Scientist: The residue that stands out at this site is a phenylalanine near the C-terminus of the target, bacterial heat shock protein 15. Our starting design, a 78-residue minibinder, gathers two helices around it.

The target sequence is MAKAETESQENQRLDKWLWAARFYKTRSLAVEAINGGKVHANGQRAKPSRTIRPGDQLAISLPPYEYVIDVLGLQKQRRPASEAQLLYQETPESREKRELLREQIKNEPLGFRDQKGRPSKRDRRHIIKFTRGD

The starting binder is QEEEDDDWDKLTLEDVQEWMMQVYELLDIGLSYAAADYLFDMAEDLEKHAAGDPELMSQARRMYWRGWDEIEARLAAQ

Predicted structure:
């Protein structure tokens, strides 16, 4: 009798799941976010290799917003957004908080400011070879 | 059943379009400086992960400059 062959079919690495669900565009971005404390799984900081499964809850910081979602499914491949959205469900409390924050920002921009004020666009332009391909 | 493990570091045109939608959302709610930071982060990530895809890079550069022009217009109006 085979005892344990089916135990691992219902889980996936956190970093790959976040990519498949379209929260991050690449694995590298997902890993950076997880290691930087932007993602918590079931209330705990996680490692990119953390195994997750349906029923887990994730808190994902994508400034200015935070998303709290319940994992509904797993997917190895990155599918179009309409299919990726089926992998999770944002909690009603999370959605309400985001909508209130959005209205707060729109109505009182001075009450929510970028922490640095004016960005250093000249410093950022020194790293931009992007516009010339060089 | 070969897995495409490296494909999940590959950027697509849809990814760039989603990035730009976020830039425009930040502009819409009045966070022009945050939009600029997000746009610069996009460019940096494209250089890291898509430099070998000249078709994608060409399309992304056009979107980058449109977004930057809008950001500068908003900042100049302050």
């Amino acid at each position: 009798m085979a005892k344990a062959e089916t135990e691992s079919q219902e889980n996936q690495r956190l970093d790959k799941w976040l990519w498949a669900a379209r929260f991050y565009k690449t694995r590298s971005l997902a890993v950076e976010a997880i290691n930087g404390g932007k993602v918590h799984a079931n209330g705990q900081r996680a490692k990119p290799s953390r195994t997750i499964r349906p029923g887990d809850q994730l808190a994902i910081s994508l400034p200015p917003y935070e998303y709290v979602i319940d994992v509904l499914g797993l997917q190895k491949q990155r599918r179009p957004a309409s299919e990726a959205q089926l992998l999770y469900q944002e909690t009603p409390e999370s959605r309400e908080k985001r909508e209130l924050l959005r209205e707060q920002i729109k109505n009182e921009p001075l009450g929510f400011r970028d922490q640095k004020g004016r960005p250093s666009k000249r410093d950022r332009r020194h790293i931009i070879k992007f516009t010339r391909g060089d | 059943q070969e897995e495409e493990d490296d494909d999940w570091d590959k950027l697509t045109l849809e990814d760039v379009q989603e990035w730009m939608m976020q830039v425009y959302e930040l502009l819409d709610i009045g966070l022009s400086y945050a939009a600029a930071d997000y746009l610069f982060d996009m460019a940096e990530d494209l250089e890291k992960h898509a430099a070998g895809d000249p078709e994608l890079m060409s399309q992304a550069r056009r979107m980058y400059w449109r977004g930057w022009d809008e950001i500068e217009a908003r900042l100049a109006a302050q």

Colleague: That is the target's F130. Every structure here is computed, and every verdict on binding comes from those models rather than from measurement. Each round is compared with the template, the best design so far. Mutated positions are the binder's, and their contact partners are the target's.

Scientist: Round 1 makes E to T at position 4, D to E at 15, L to F at 26 and A to V at 36. E4 has no steady partner, D15 pairs with R22 and R78 beside K25, L26 rests on P64, and A36 grazes P119.

Colleague: Predicted affinity falls sharply. No reliable pose emerges, so the contacts cannot identify a culprit.

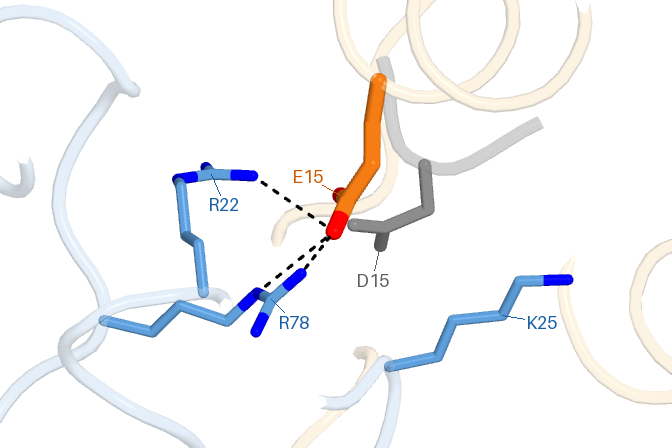
D to E at position 15 near target R22, K25 and R78, with the old side chain gray, the new orange and the target blue. Dashes in these pictures mark polar contacts in a single prediction; the text goes by what most predictions agree on, which may be fewer bonds.

Scientist: What about D to N at position 9, A to Q at 34 and D to E at 45? D9 hydrogen-bonds to R27's backbone, A34's backbone bonds to D114, and D45 touches L29.

Colleague: Predicted binding is greatly improved, making this the template. N9 adds hydrogen bonds to S28, E45 adds one to T26, and Q34 loses the D114 bond. A richer polar network around T26 to S28 may be responsible, though no mutation is isolated.

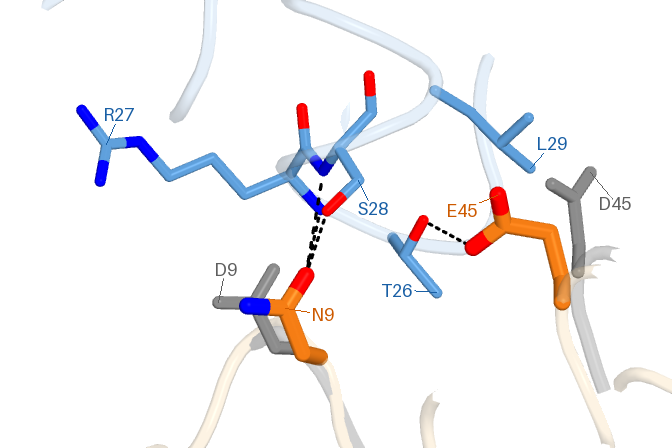
D to N at position 9 and D to E at 45, with target T26, R27, S28 and L29.

Scientist: Next come E to T at position 18, G to L at 30 and Y to Q at 64. E18 pairs with R22 and K25, G30 skims P109, and Y64 lies against I127, F130 and T131.

Colleague: The set is predicted to be very damaging, with no dependable pose. Losing a charge, a flexible glycine or an aromatic ring could each matter.

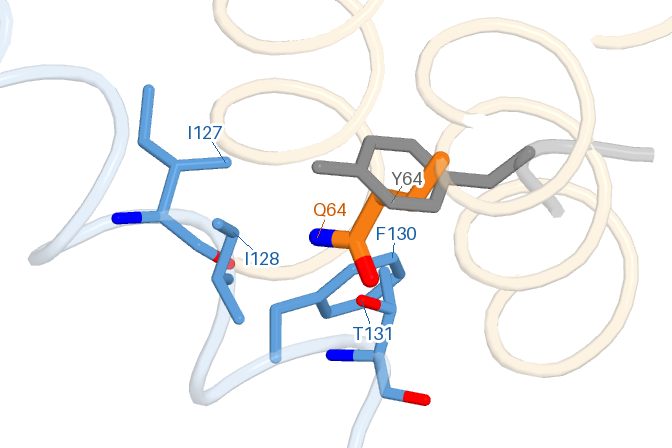
Y to Q at position 64, overlaid on the earlier pose, with target I127, I128, F130 and T131.

Scientist: And Y to N at position 33 alone? The ring leans on R118 and P119.

Colleague: That is predicted to be harmless, with no gain either. N33 only brushes D114, so the ring's packing seems dispensable. The template keeps Y33.

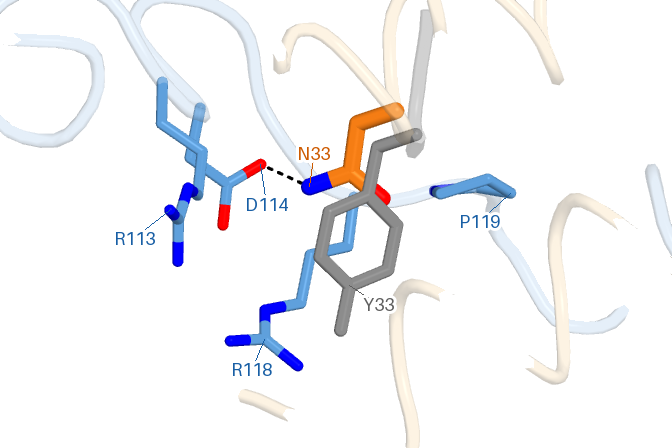
Y to N at position 33, with target R113, D114, R118 and P119.

Scientist: Round 5 is D to E at position 41, where the aspartate has no lasting contact.

Colleague: It is expected to enhance affinity and is carried forward. E41 packs against L29, probably thanks to its extra methylene. The binder's Y38 also gains a hydrogen bond to P63's backbone.

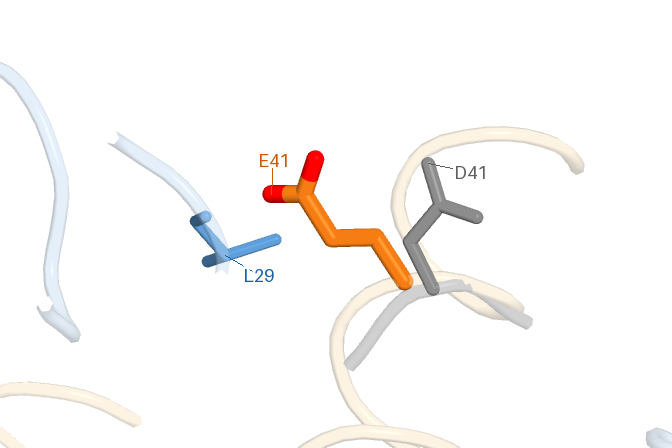
D to E at position 41, with target L29.

Scientist: Now take L to I at position 11, Y to I at 33 and E to D at 41. L11 touches T26, Y33 covers Q115 through P119, and E41 meets L29.

Colleague: Predicted binding is much reduced. I11 keeps T26, I33 touches only G117, and D41 lets go of L29. Undoing the previous gain probably contributes, but the other mutations may too.

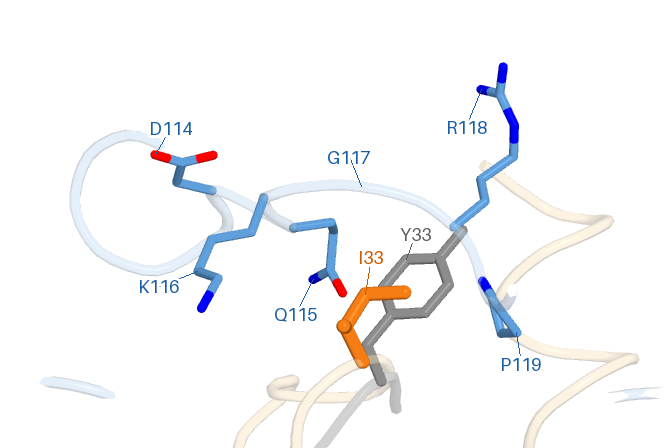
Y to I at position 33, with target D114 through P119.

Scientist: Round 7 combines D to E at position 6, D to E at 37, E to L at 47 and Y to F at 64. D6 is free, D37 sits near the like-charged D123, E47 grazes K129 and F130, and Y64 contacts I127, F130 and T131.

Colleague: Predicted binding is essentially unchanged, so the template stays. E6 remains free, E37 brushes K116, L47 settles on F130, and F64 keeps I127 and F130. The hydroxyl at 64 looks optional.

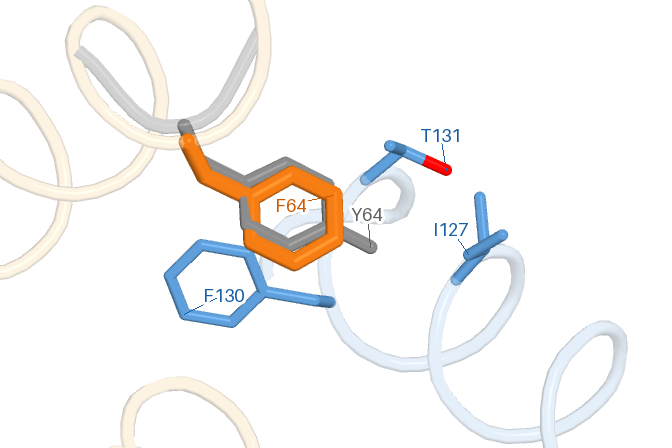
Y to F at position 64, with target I127, F130 and T131.

Scientist: How about D to E at position 15, R to Y at 61 and R to K at 74? D15 engages R22, K25 and R78, R61 packs against F130 and bonds to its backbone, and R74 has no regular partner.

Colleague: Together they are expected to reduce affinity greatly. E15 keeps only R78, Y61 loses the hydrogen bond, and K74 pairs with D114. The pose shifts, and the binder's W8 loses its backbone bonds to the target's W19 and R27. The lost contacts plausibly outweigh the new ones.

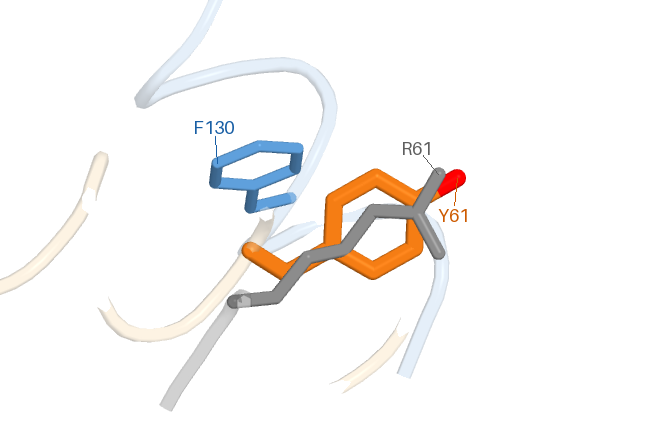
R to Y at position 61 with target F130, the old binder overlaid on the new pose.

Scientist: Round 9 has W to A at position 19, I to V at 29 and F to L at 40. The binder's W19 covers K25 and L29, I29 lies along R102, I105 and K106, and F40 touches D123.

Colleague: Predicted affinity falls. V29 keeps its partners and L40 adds I127, but A19 hardly reaches K25 and misses L29. The lost tryptophan surface is a likely suspect.

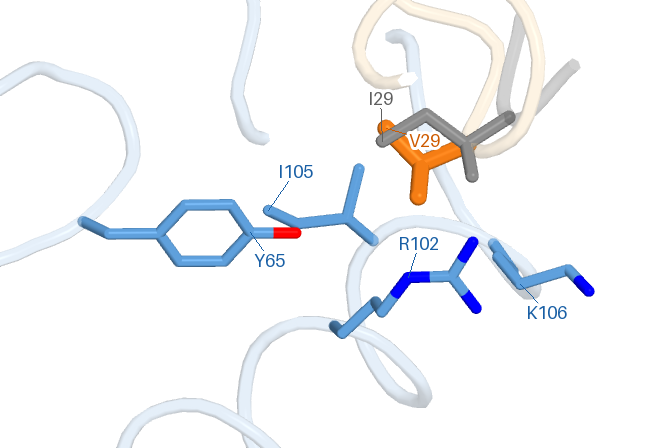
I to V at position 29, with target Y65, R102, I105 and K106.

Scientist: What of Y to N at position 33 on this template, where the ring spans Q115 to P119?

Colleague: It is predicted to be tolerated again, without displacing the template. N33 hydrogen-bonds to G117's backbone, perhaps offsetting the lost packing.

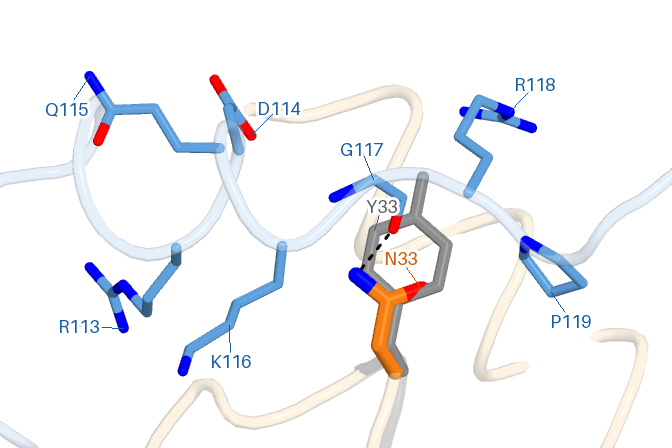
Y to N at position 33, with target R113 through P119.

Scientist: Then W to F at position 19, F to L at 40 and E to Q at 47? Their old contacts are K25 and L29, D123, and faintly K129 and F130, respectively.

Colleague: That combination is predicted to be harmful. F19 holds K25 but loses L29, L40 adds I127, and Q47 changes little. Reaching L29 may take a tryptophan, but round 9 also carried L40, so the two explanations remain entangled.

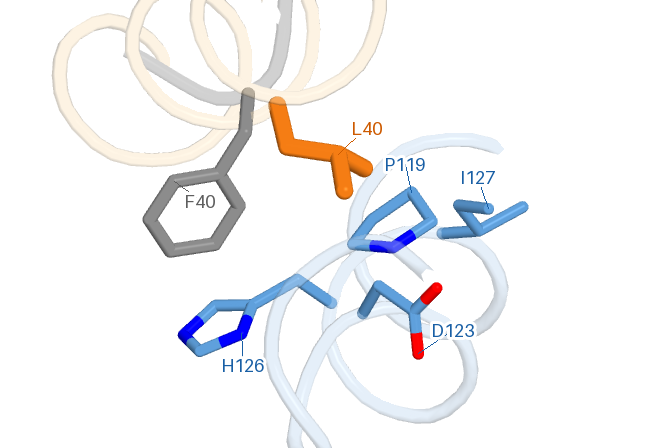
F to L at position 40, with target P119, D123, H126 and I127.

Scientist: Round 12 is W to E at position 8. It packs against the target's D15, K16, W19 and R27, with backbone bonds to the latter two.

Colleague: Predicted affinity holds level, and the template stands. E8 preserves both backbone bonds and forms salt bridges with K16 and R27. Charge pairing apparently compensates for aromatic bulk on this basic patch.

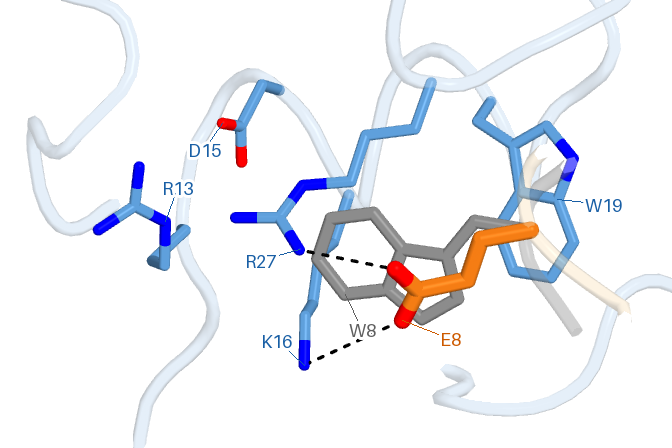
W to E at position 8, with target R13, D15, K16, W19 and R27.

Scientist: And D to E at position 5, which has no stable contact?

Colleague: Predicted binding is about the same, so it is not kept. E5 forms a salt bridge with K16, but a pairing from a presumably mobile tail may be worth little.

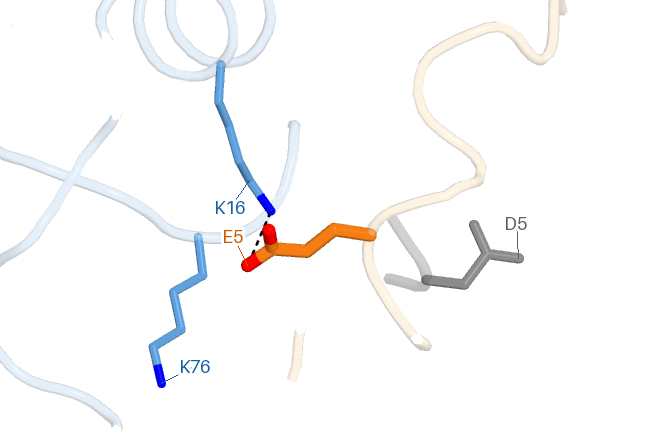
D to E at position 5 with target K16 and K76, the old binder overlaid on the new pose.

Scientist: E to S at position 44 also replaces a residue without a steady partner. What happens?

Colleague: The mutation is predicted to be harmless but no advance. S44 finds no partner either, and the template is retained.

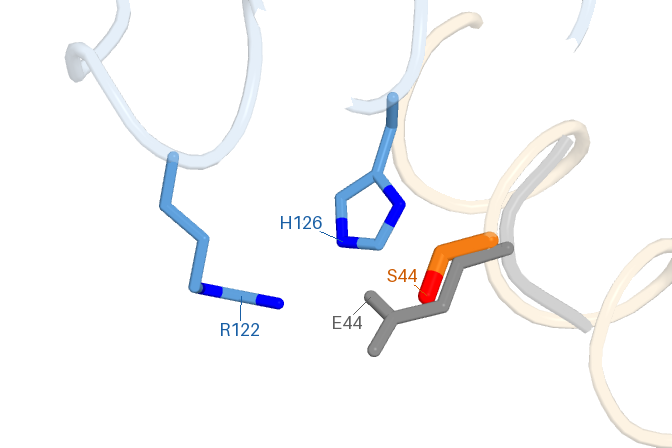
E to S at position 44, with target R122 and H126.

Scientist: What about E to I at position 25, where the glutamate just brushes Y65 and R102?

Colleague: That is expected to reduce affinity. I25 makes no steady contact. Such faint contacts hardly explain the drop, though attraction between the acid and R102 might.

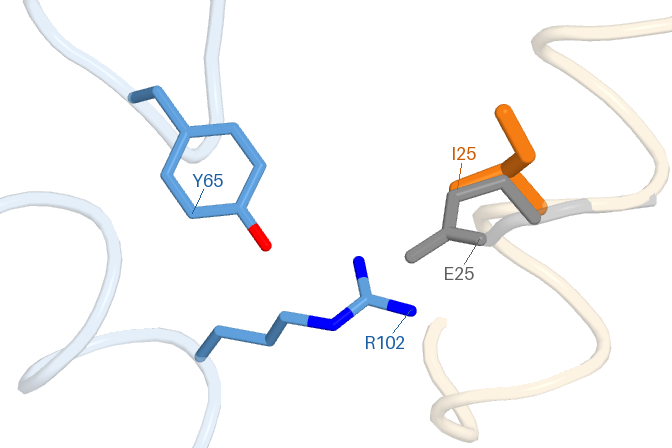
E to I at position 25, with target Y65 and R102.

Scientist: Round 16 joins W to E at position 8, E to S at 44, E to G at 47 and A to P at 51. W8 sits on the patch around K16 and R27, E47 grazes K129 and F130, and E44 and A51 are free.

Colleague: Predicted affinity rises, and this becomes the template. E8 repeats its salt bridges, S44 now hydrogen-bonds to D123 and packs on I127, G47's backbone bonds to K129, and P51 stays free. The binder's K48 also pairs with E32. Since E8 and S44 were each neutral alone, the gain seems to need G47, P51 or the combination, perhaps by letting the second helix sit closer.

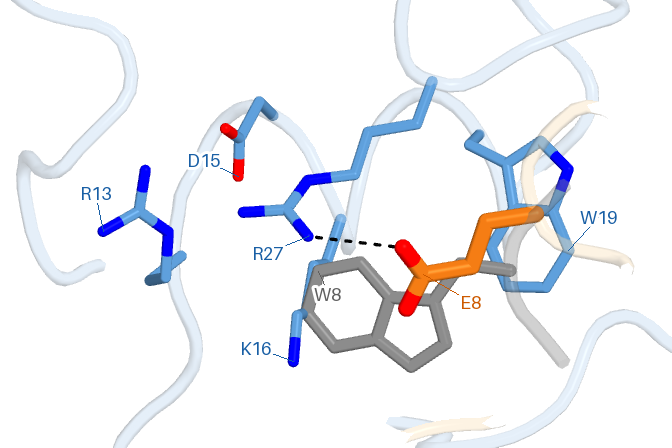
W to E at position 8, with target R13, D15, K16, W19 and R27.

Scientist: Now consider L to W at position 11, D to L at 15 and I to F at 29. L11 touches T26, D15 meets K25 and R78, and I29 contacts R102, I105 and K106.

Colleague: These are predicted to be severely damaging, leaving no trustworthy pose. Crowding by the larger rings or loss of the acid could be to blame.

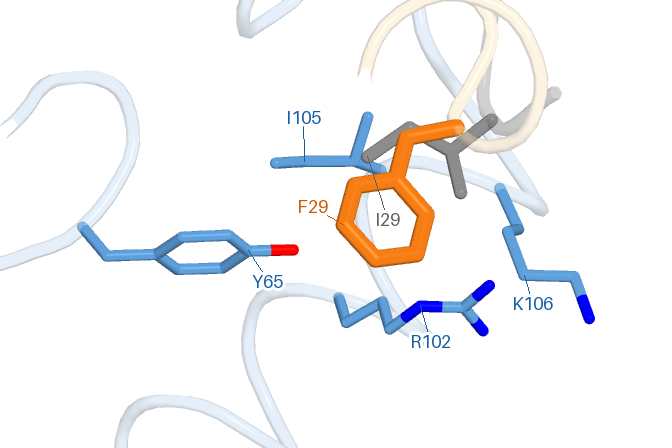
I to F at position 29, overlaid on the earlier pose, with target Y65, R102, I105 and K106.

Scientist: Which design is best overall?

Colleague: The one from round 16, which includes the mutations of rounds 2 and 5. Its modelled interface is confident, and predicted binding is greatly improved over the start.

Its sequence is QEEEDDDENKLTLEDVQEWMMQVYELLDIGLSYQAADYLFEMASELGKHAPGDPELMSQARRMYWRGWDEIEARLAAQ

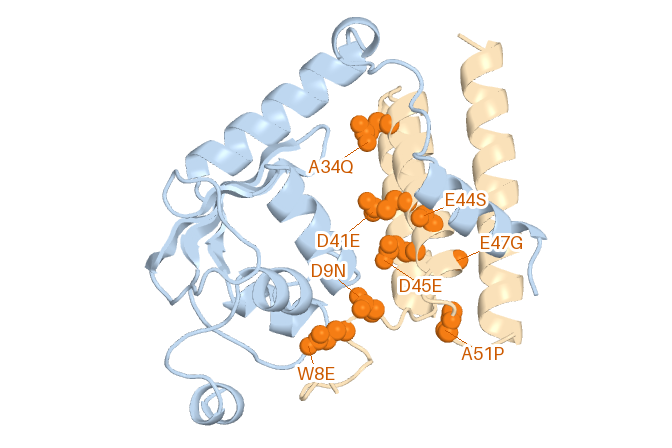
The final complex, with the target pale blue, the binder pale orange and side chains that differ from the start as orange spheres.

Scientist: So what does this target want from a binder?

Colleague: The predictions favor acids facing its basic residues: binder E8 at K16 and R27, D15 at R78, E18 at R22, and D28 at R102. N9 and E45 supply hydrogen bonds around T26 to S28, while the binder's W19, E41 and E45 are long enough to cover L29.

They also favor nonpolar packing, with binder L26, I29 and L31 against the target's P64, I105 and F112. Binder A43, L46, M57, R61 and Y64 enclose F130, with small residues nearby at 44 and 47. Position 33 accepts tyrosine or asparagine, and 8 accepts tryptophan or glutamate.

The models argue against isoleucine at 25 and the shorter acid at 41. Replacing the binder's D15 or shrinking its W19 also looks risky, although those mutations only ever appear alongside others.